Q: A glutamate near the end of a helix offers both its backbone and its side chain to a binder. It belongs to our target, bacterial D-alanine--poly(phosphoribitol) ligase subunit 2: MTQLDRTYSQISEFVSRAFPLAKQREIGPDDSLFDNGIIDSMGTLEVIQFLEDEFGIEVSDEEMVDDHFESINRIARLVNSKLPDGLRDGQ

The binder is a nanobody, numbered sequentially along its chain, which starts as: QVQLQESGGGLVQAGGSLRLSCAASGSNLSRYLITWYRQAPGKQREWVATMFGSGSTYYASSVEGRFTLSRDNAKNTVYLQMNSLKPEDTAVYYCNLLRRGVGYWGQGTQVTVSS

In silico complex, binder last:
């Protein structure tokens, strides 16, 4: 299991728990969270809180307004880019 | 200010066990992403295991099933239980704490596994 796969699984589990519609609609890795009505602006803030608490990272204001939060895969890539050496290299 | 102290390293025969400790002072350990790394002479530092904020744990494939992370919040200490040790596990082991993009390192503890 790659580091990115682990990051994806952790985020996917959180999204399913925090936003039950994601589980009901069986949201996949690249499915739009916004277009499918899974999260909105308030939901994005909830995701950011989880990421900072779980992974020890910081999400900047600029990153909040970027398309990083469009899908679970995009969120996982953002997180992986901020993880310490070794963890980031999850090939 | 956060300070870390690793301990528990030593010399052990192959197949043996050691428990490493990483004791923190200056902040509550439960607030951090906690990672063990190791580095053998002449090699790059290698990720070993991570405990995430929720308490979920993940391990490098080379140690999975043999090493176990745990945390004792009352003692503000994280442990790495290392079983079925191999000569390839010989390295200096480092504890790292990460929160909000800021990381803290210990000085390391030497583990030597003889064949």
């Amino acid at each position: 299991m790659t580091q990115l796969d682990r990051t994806y699984s952790q985020i996917s589990e959180f999204v399913s728990r925090a936003f039950p519609l994601a589980k009901q609609r069986e949201i996949g890795p690249d499915d739009s969270l916004f277009d499918n009505g899974i999260i909105d602006s308030m939901g994005t803030l909830e995701v950011i809180q989880f990421l900072e608490d779980e992974f020890g990272i910081e999400v900047s204001d600029e990153e909040m307004v970027d398309d990083h939060f469009e899908s679970i895969n995009r969120i996982a890539r953002l997180v992986n880019s901020k993880l310490p050496d070794g963890l980031r290299d999850g090939q | 200010q956060v300070q870390l102290q690793e301990s528990g390293g030593g010399l052990v025969q192959a197949g043996g066990s050691l428990r490493l400790s990483c004791a923190a002072s200056g902040s509550n350990l439960s607030r951090y992403l906690i990672t063990w790394y190791r580095q053998a002479p002449g090699k790059q530092r290698e990720w070993v295991a991570t405990m995430f904020g929720s308490g979920s744990t993940y391990y490098a494939s080379s140690v999975e099933g043999r090493f176990t992370l745990s945390r004792d919040n009352a003692k503000n200490t994280v442990y790495l239980q290392m079983n079925s040790l191999k000569p390839e596990d010989t390295a200096v082991y480092y504890c790292n704490l990460l929160r909000r993009g800021v990381g803290y390192w210990g000085q390391g503890t030497q583990v030597t596994v003889s064949s």

What kind of evidence do we have?

A: Nothing here is measured; all structures and binding effects are computed. In the starting model, the binder's CDR2 loop hydrogen-bonds to that glutamate, target Glu54, while CDR3 lies against target Gly56.

Q: Round one is Phe52Ile/Tyr58Arg/Leu98Ile. Phe52 rests on target Gln10, Glu54 and Phe55, Tyr58 on target Arg6 and Gln10, and Leu98 on target Gly56 and Pro84. Would this variant lose grip?

A: Yes, its predicted grip loosens greatly. No reliable pose emerges, though an arginine near target Arg6 could plausibly be repelled.

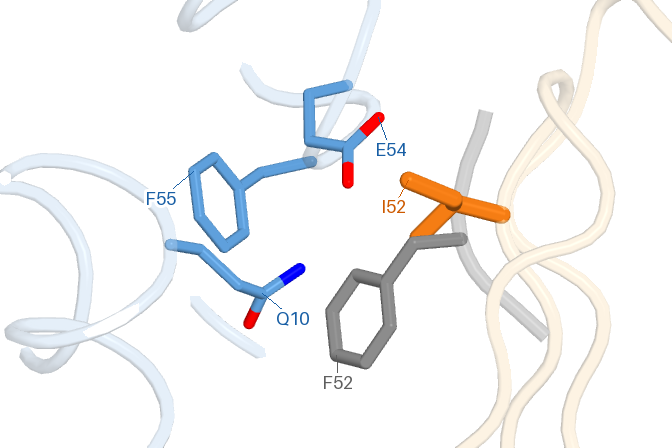
Phe52Ile laid onto the earlier pose, with the old side chain gray, the new orange, and target Gln10, Glu54 and Phe55 blue. Dashes in these pictures mark polar contacts in a single prediction; the text goes by what most predictions agree on, which may be fewer bonds.

Q: Gly53's backbone hydrogen-bonds to target Glu54. Does Gly53Leu/Leu98Asn, which also replaces the leucine against target Pro84, hurt or help?

A: It hurts predicted binding. The pose is uncertain, so contacts cannot explain why.

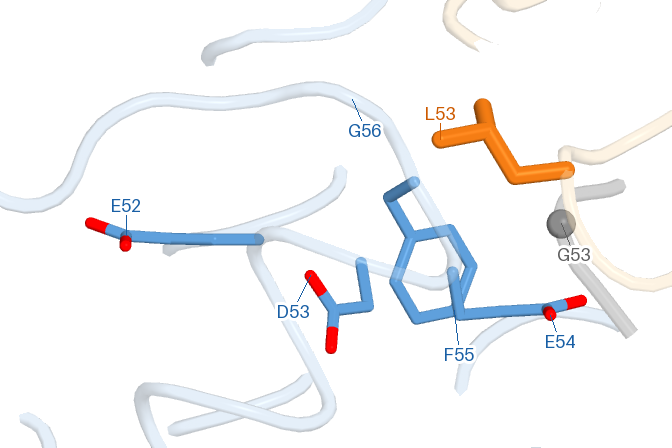
Gly53Leu beside target Glu52 through Gly56.

Q: In CDR1, Arg31 has no lasting contact, while Tyr58 lies on target Arg6 and Gln10. Does Arg31Ser/Tyr58Glu retain less affinity than the starting design?

A: No, it is predicted to hold more, and becomes the current lead. Binder Glu58 forms salt bridges with target Arg6 and Arg88, and framework Trp47 gains contact with that Arg88. Ser31 only grazes target Asp53, so charge pairing is the likelier explanation, though neither substitution is tested alone.

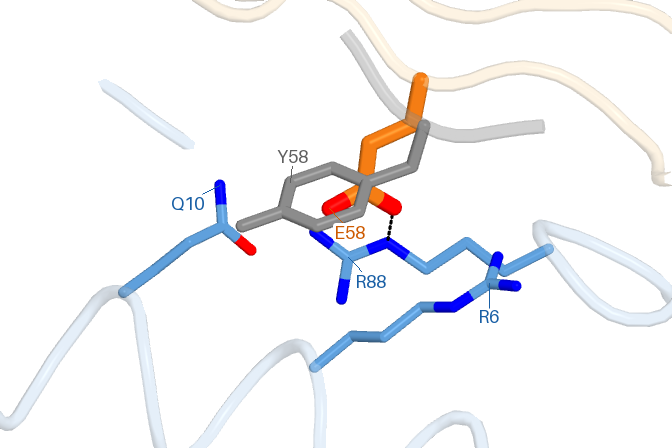
Tyr58Glu with target Arg6, Gln10 and Arg88.

Q: Leu33 sits on target Phe55, and Ser56 brushes target Gln10 and Glu54. Would Leu33Pro/Ser56Val weaken the grip?

A: No, the modelled grip tightens greatly, and both substitutions carry forward. Pro33 covers target Glu54, Phe55 and Gly56, while Val56 hardly touches anything. Binder Tyr32, Trp47 and Ser61 gain contacts with target Asp53, Gln91 and Gly90, respectively. Proline's compact, rigid ring may fit the helix end more closely.

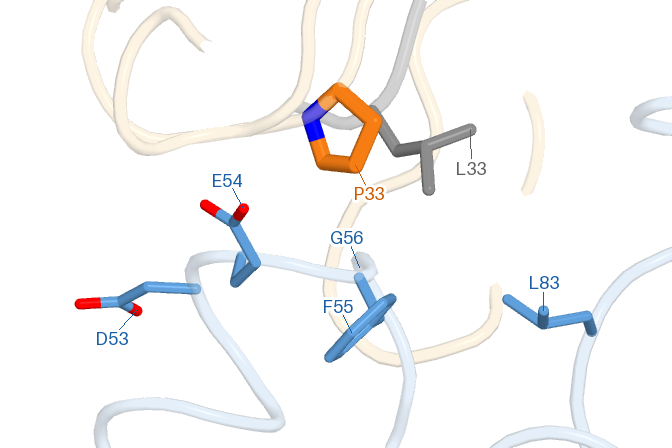
Leu33Pro with target Asp53 through Gly56 and Leu83.

Q: Tyr32 now leans on target Asp53; Leu29 and Gly103 have no steady partners. Does Leu29Ile/Tyr32Asn/Gly103Ser hurt or help?

A: It helps in the prediction, and becomes the current lead. Asn32 makes a backbone-to-backbone hydrogen bond with target Asp53, and binder Arg100 gains a salt bridge to target Glu58. Ile29 and Ser103 stay out of contact. A smaller residue at 32 may let the backbones approach.

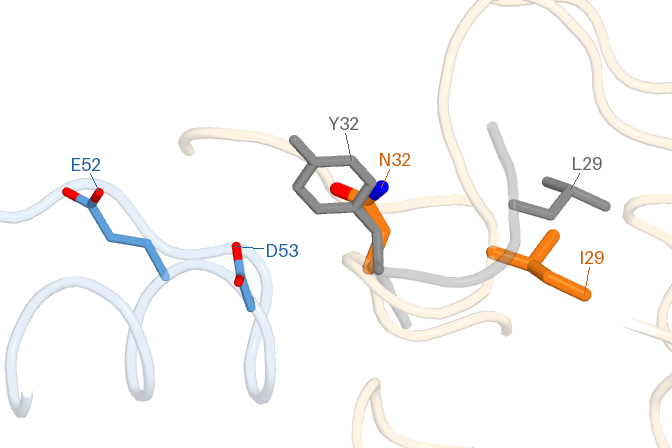
Tyr32Asn and Leu29Ile with target Glu52 and Asp53.

Q: Phe52 touches target Gln10, Glu54, Phe55 and Arg88, and Ser54 hydrogen-bonds to target Glu54. Does Phe52Leu/Ser54Glu retain less affinity than the current lead?

A: Yes, far less is predicted. Leu52 loses target Gln10 and Arg88. The new glutamate pairs with target Arg17 but sits close to target Glu54. Repulsion and reduced packing probably outweigh the added salt bridge.

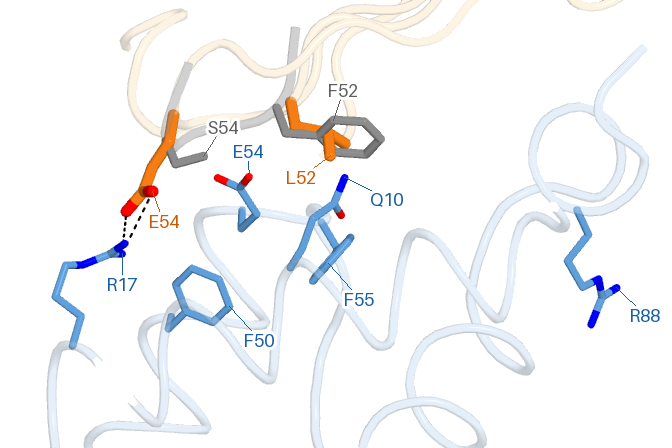
Phe52Leu and Ser54Glu with target Gln10, Arg17, Glu54, Phe55 and Arg88.

Q: Thr50 skims target Leu87, and Gly53 bonds to target Glu54. Would Thr50Val/Gly53Tyr lose grip?

A: Yes, the computed grip loosens sharply. Val50 packs against target Leu87 and Tyr53 against target Asp53 and Glu54, but the backbone bonds from binder positions 32 and 53 disappear. The bulky ring may hold the backbones apart.

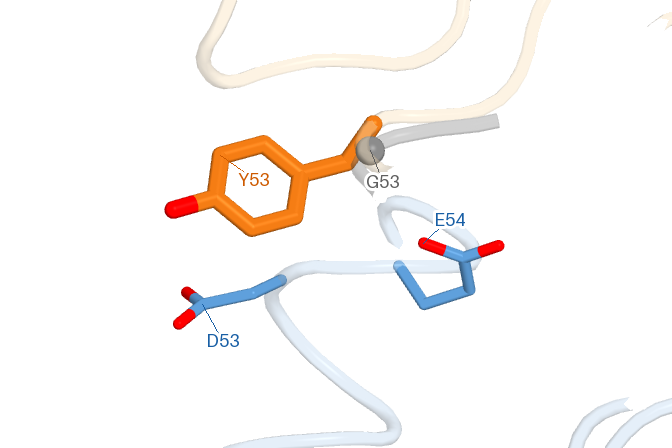
Gly53Tyr with target Asp53 and Glu54.

Q: Ser31 lightly touches target Glu52 and Asp53. Does Ser31Ile/Gly53Pro, which also replaces that hydrogen-bonding glycine, hurt or help?

A: It hurts predicted binding badly. Ile31 stays peripheral. Pro53 touches target Glu54 without hydrogen bonds, and Asn32 loses its bond too. Proline has no backbone NH to donate, which probably contributes.

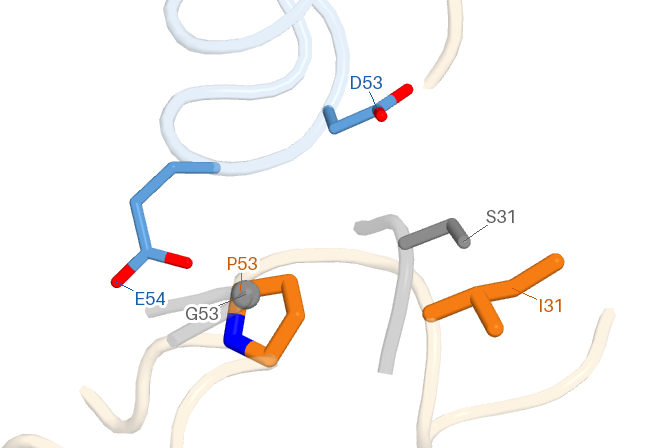
Gly53Pro and Ser31Ile with target Asp53 and Glu54.

Q: Ser31Gly/Leu98Gly/Arg100His changes the peripheral serine, the leucine on target Gly56 and Pro84, and the arginine paired with target Glu58. Does it retain less affinity?

A: Yes, the model gives it much less. Gly31 remains marginal, Gly98 loses target Pro84, and His100 keeps a backbone bond to target Gly56 but no salt bridge. Lost packing and lost charge pairing could both matter.

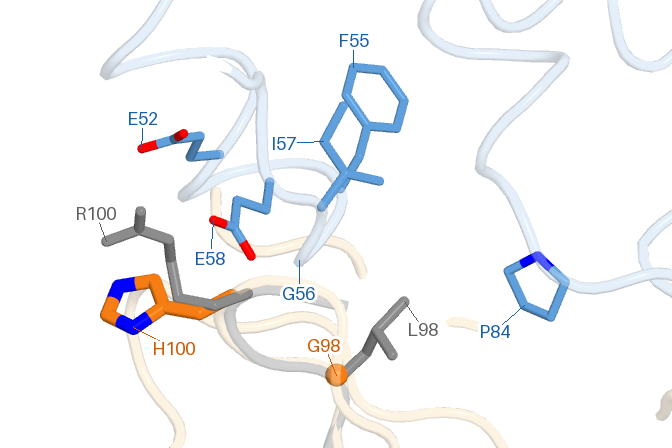
Arg100His and Leu98Gly with target Gly56, Glu58 and Pro84.

Q: Ser54 hydrogen-bonds to target Glu54, and Gly101 to the backbone of target Gly56. Would Ser54Thr/Gly101Lys loosen the grip?

A: Yes, considerably, in the prediction. Yet both positions keep their bonds, and Lys101 adds a salt bridge to target Glu58. Local contacts don't explain the result, though the binder loses contacts with the target's tail at Gly90 and Gln91.

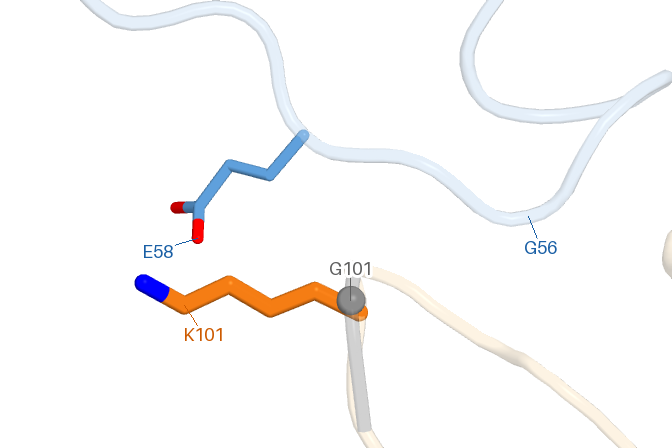
Gly101Lys with target Gly56 and Glu58.

Q: Pro33 spans target Glu54 through Gly56, and Gly101 bonds to that glycine. Does Pro33Leu/Gly101Arg hurt or help?

A: It is predicted to hurt. Leu33 touches target Phe55 and Leu87 but loses the proline's other two partners, and Asn32's bond goes. Arg101 keeps its backbone bond and lies against target Glu58 without a salt bridge. This fits a preference for proline, without isolating it.

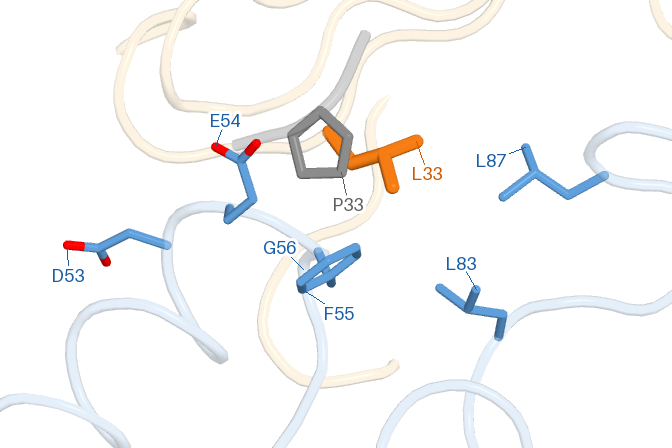
Pro33Leu with target Asp53 through Gly56, Leu83 and Leu87.

Q: Binder Glu58 pairs with target Arg88 and touches target Gln91. Does Ser31Ile/Glu58Asp/Leu98Gln, also changing the peripheral serine and the leucine on target Pro84, retain less affinity?

A: Yes, less is expected. Asp58 bridges to target Arg6 and Arg88, Gln98 keeps leucine's partners, and Ile31 stays marginal. Those contacts offer little explanation, but Asn32's bond and Thr35's packing on target Leu87 are lost.

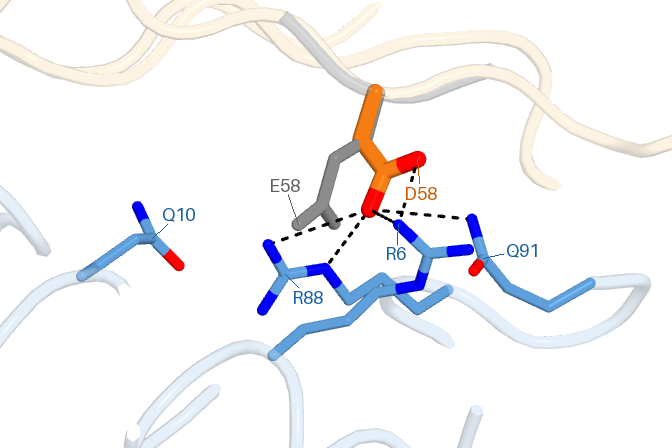
Glu58Asp with target Arg6, Gln10, Arg88 and Gln91.

Q: Asn32 and Gly53 bond to the backbones of target Asp53 and Glu54, and Leu98 reaches target Pro84. Would Asn32Tyr/Gly53Ala/Leu98Ala lose grip?

A: Yes, a great deal of its predicted grip. Tyr32 packs without bonding, Ala53 keeps only one of glycine's two bonds, and Ala98 falls short of target Pro84. Even a methyl group may crowd position 53, though three changes share the result.

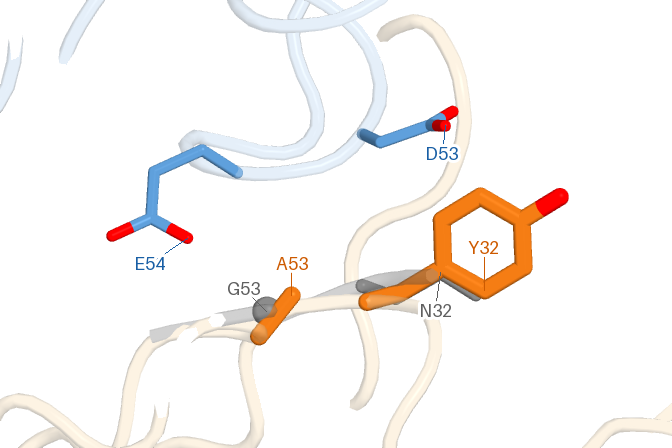
Gly53Ala and Asn32Tyr with target Asp53 and Glu54.

Q: Tyr59 grazes target Gln91, and Arg100 pairs with target Glu58. Does Tyr59Phe/Arg100Phe hurt or help?

A: It hurts, by the model's estimate. Phe59 has no steady contact. Phe100 keeps the backbone bond to target Gly56 and rests on target Glu52, but a neutral ring cannot replace the salt bridge, which likely matters.

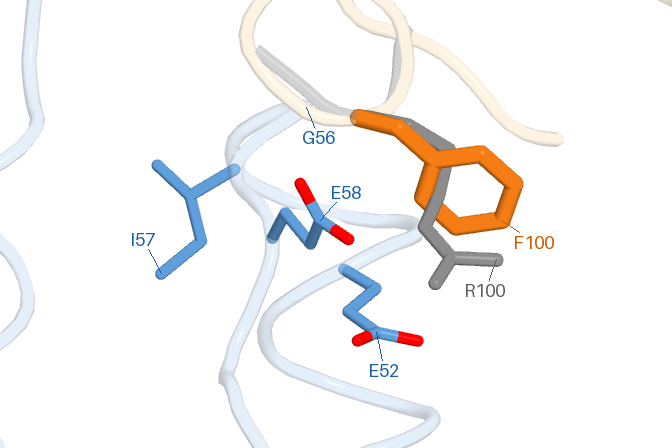
Arg100Phe with target Glu52 and Gly56 through Glu58.

Q: Pro33 and Leu98 both touch target Gly56, and reach target Phe55 and Pro84, respectively. Does Pro33Ala/Leu98Thr retain less affinity?

A: Yes, far less is computed. The pose shifts: Ala33 touches target Phe55 and bonds to target Asp53, while Asn32 loses that bond and Thr98 misses target Pro84. The smaller side chains may no longer keep the binder seated as before.

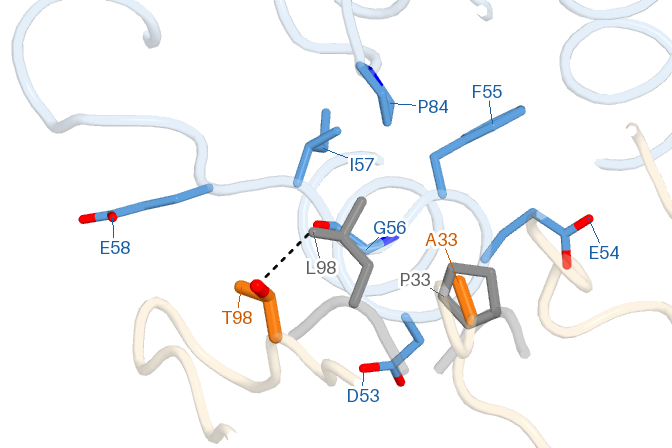
Pro33Ala and Leu98Thr with target Asp53 through Glu58 and Pro84.

Q: Arg99 just brushes target Gly56, to which Gly101 bonds. Would Arg99Thr/Gly101His loosen the grip?

A: Yes, the predicted loss is large. With no dependable pose, the cause is unclear, although CDR3 may need glycine's flexibility.

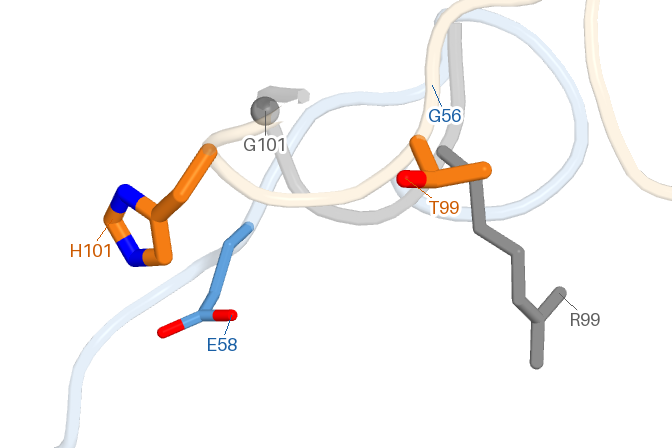
Gly101His and Arg99Thr laid onto the earlier pose, with target Gly56 and Glu58.

Q: Does Tyr59Arg/Arg100Val, replacing the tyrosine near target Gln91 and the arginine paired with target Glu58, hurt or help?

A: It hurts predicted binding severely. Arg59 finds no steady partner. Val100 keeps the backbone bond and touches target Glu58, but without a salt bridge. Asn32's bond and Trp47's contacts with target Arg88 and Gln91 also go, suggesting a disturbance beyond the lost charge.

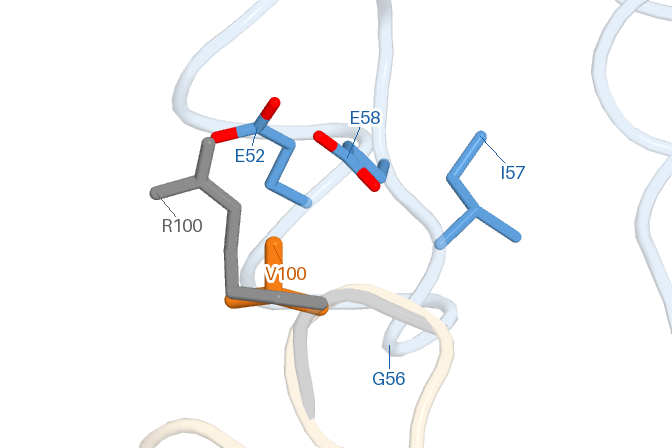
Arg100Val with target Glu52 and Gly56 through Glu58.

Q: Which design comes out best overall?

A: The round-five lead, carrying Leu29Ile/Arg31Ser/Tyr32Asn/Leu33Pro/Ser56Val/Tyr58Glu/Gly103Ser. Its interface is confidently modelled, and it is predicted to bind far better than the start: QVQLQESGGGLVQAGGSLRLSCAASGSNISSNPITWYRQAPGKQREWVATMFGSGVTEYASSVEGRFTLSRDNAKNTVYLQMNSLKPEDTAVYYCNLLRRGVSYWGQGTQVTVSS

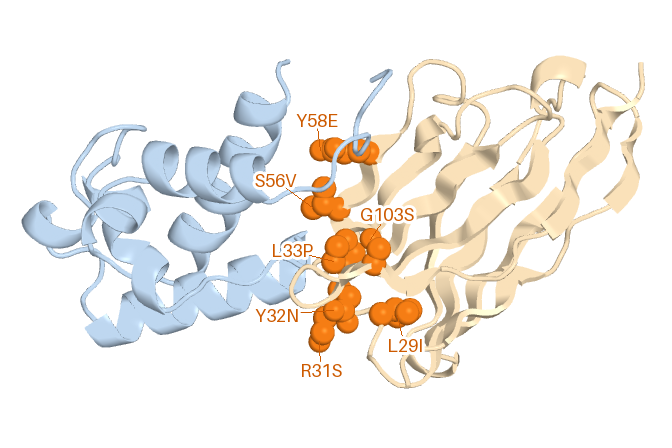
The final complex, with the target pale blue, the binder pale orange, and side chains differing from the start as orange spheres.

Q: What does this target want from a binder?

A: The predictions favor close backbone pairing along target Asp53 through Gly56. On the binder, that means asparagine at 32, glycine at 53 and 101, and a small hydroxyl-bearing serine at 54 for target Glu54.

For packing, they favor Pro33 and aromatic Phe52 around target Phe55, Leu98 reaching target Pro84, and Thr35 and Trp47 on target Leu87, with Trp47 and Ser61 also holding the target's tail. Complementary charges flank this center: binder Glu58 for target Arg88, and binder Arg100 for target Glu58.

They disfavor side chains at 53 or 101, shorter or polar residues at 98, losing the charge at 100, and placing an acid beside target Glu54. An extra salt bridge does not guarantee better predicted binding, especially when other contacts slip. Because every round combines substitutions, each single-position preference remains an inference.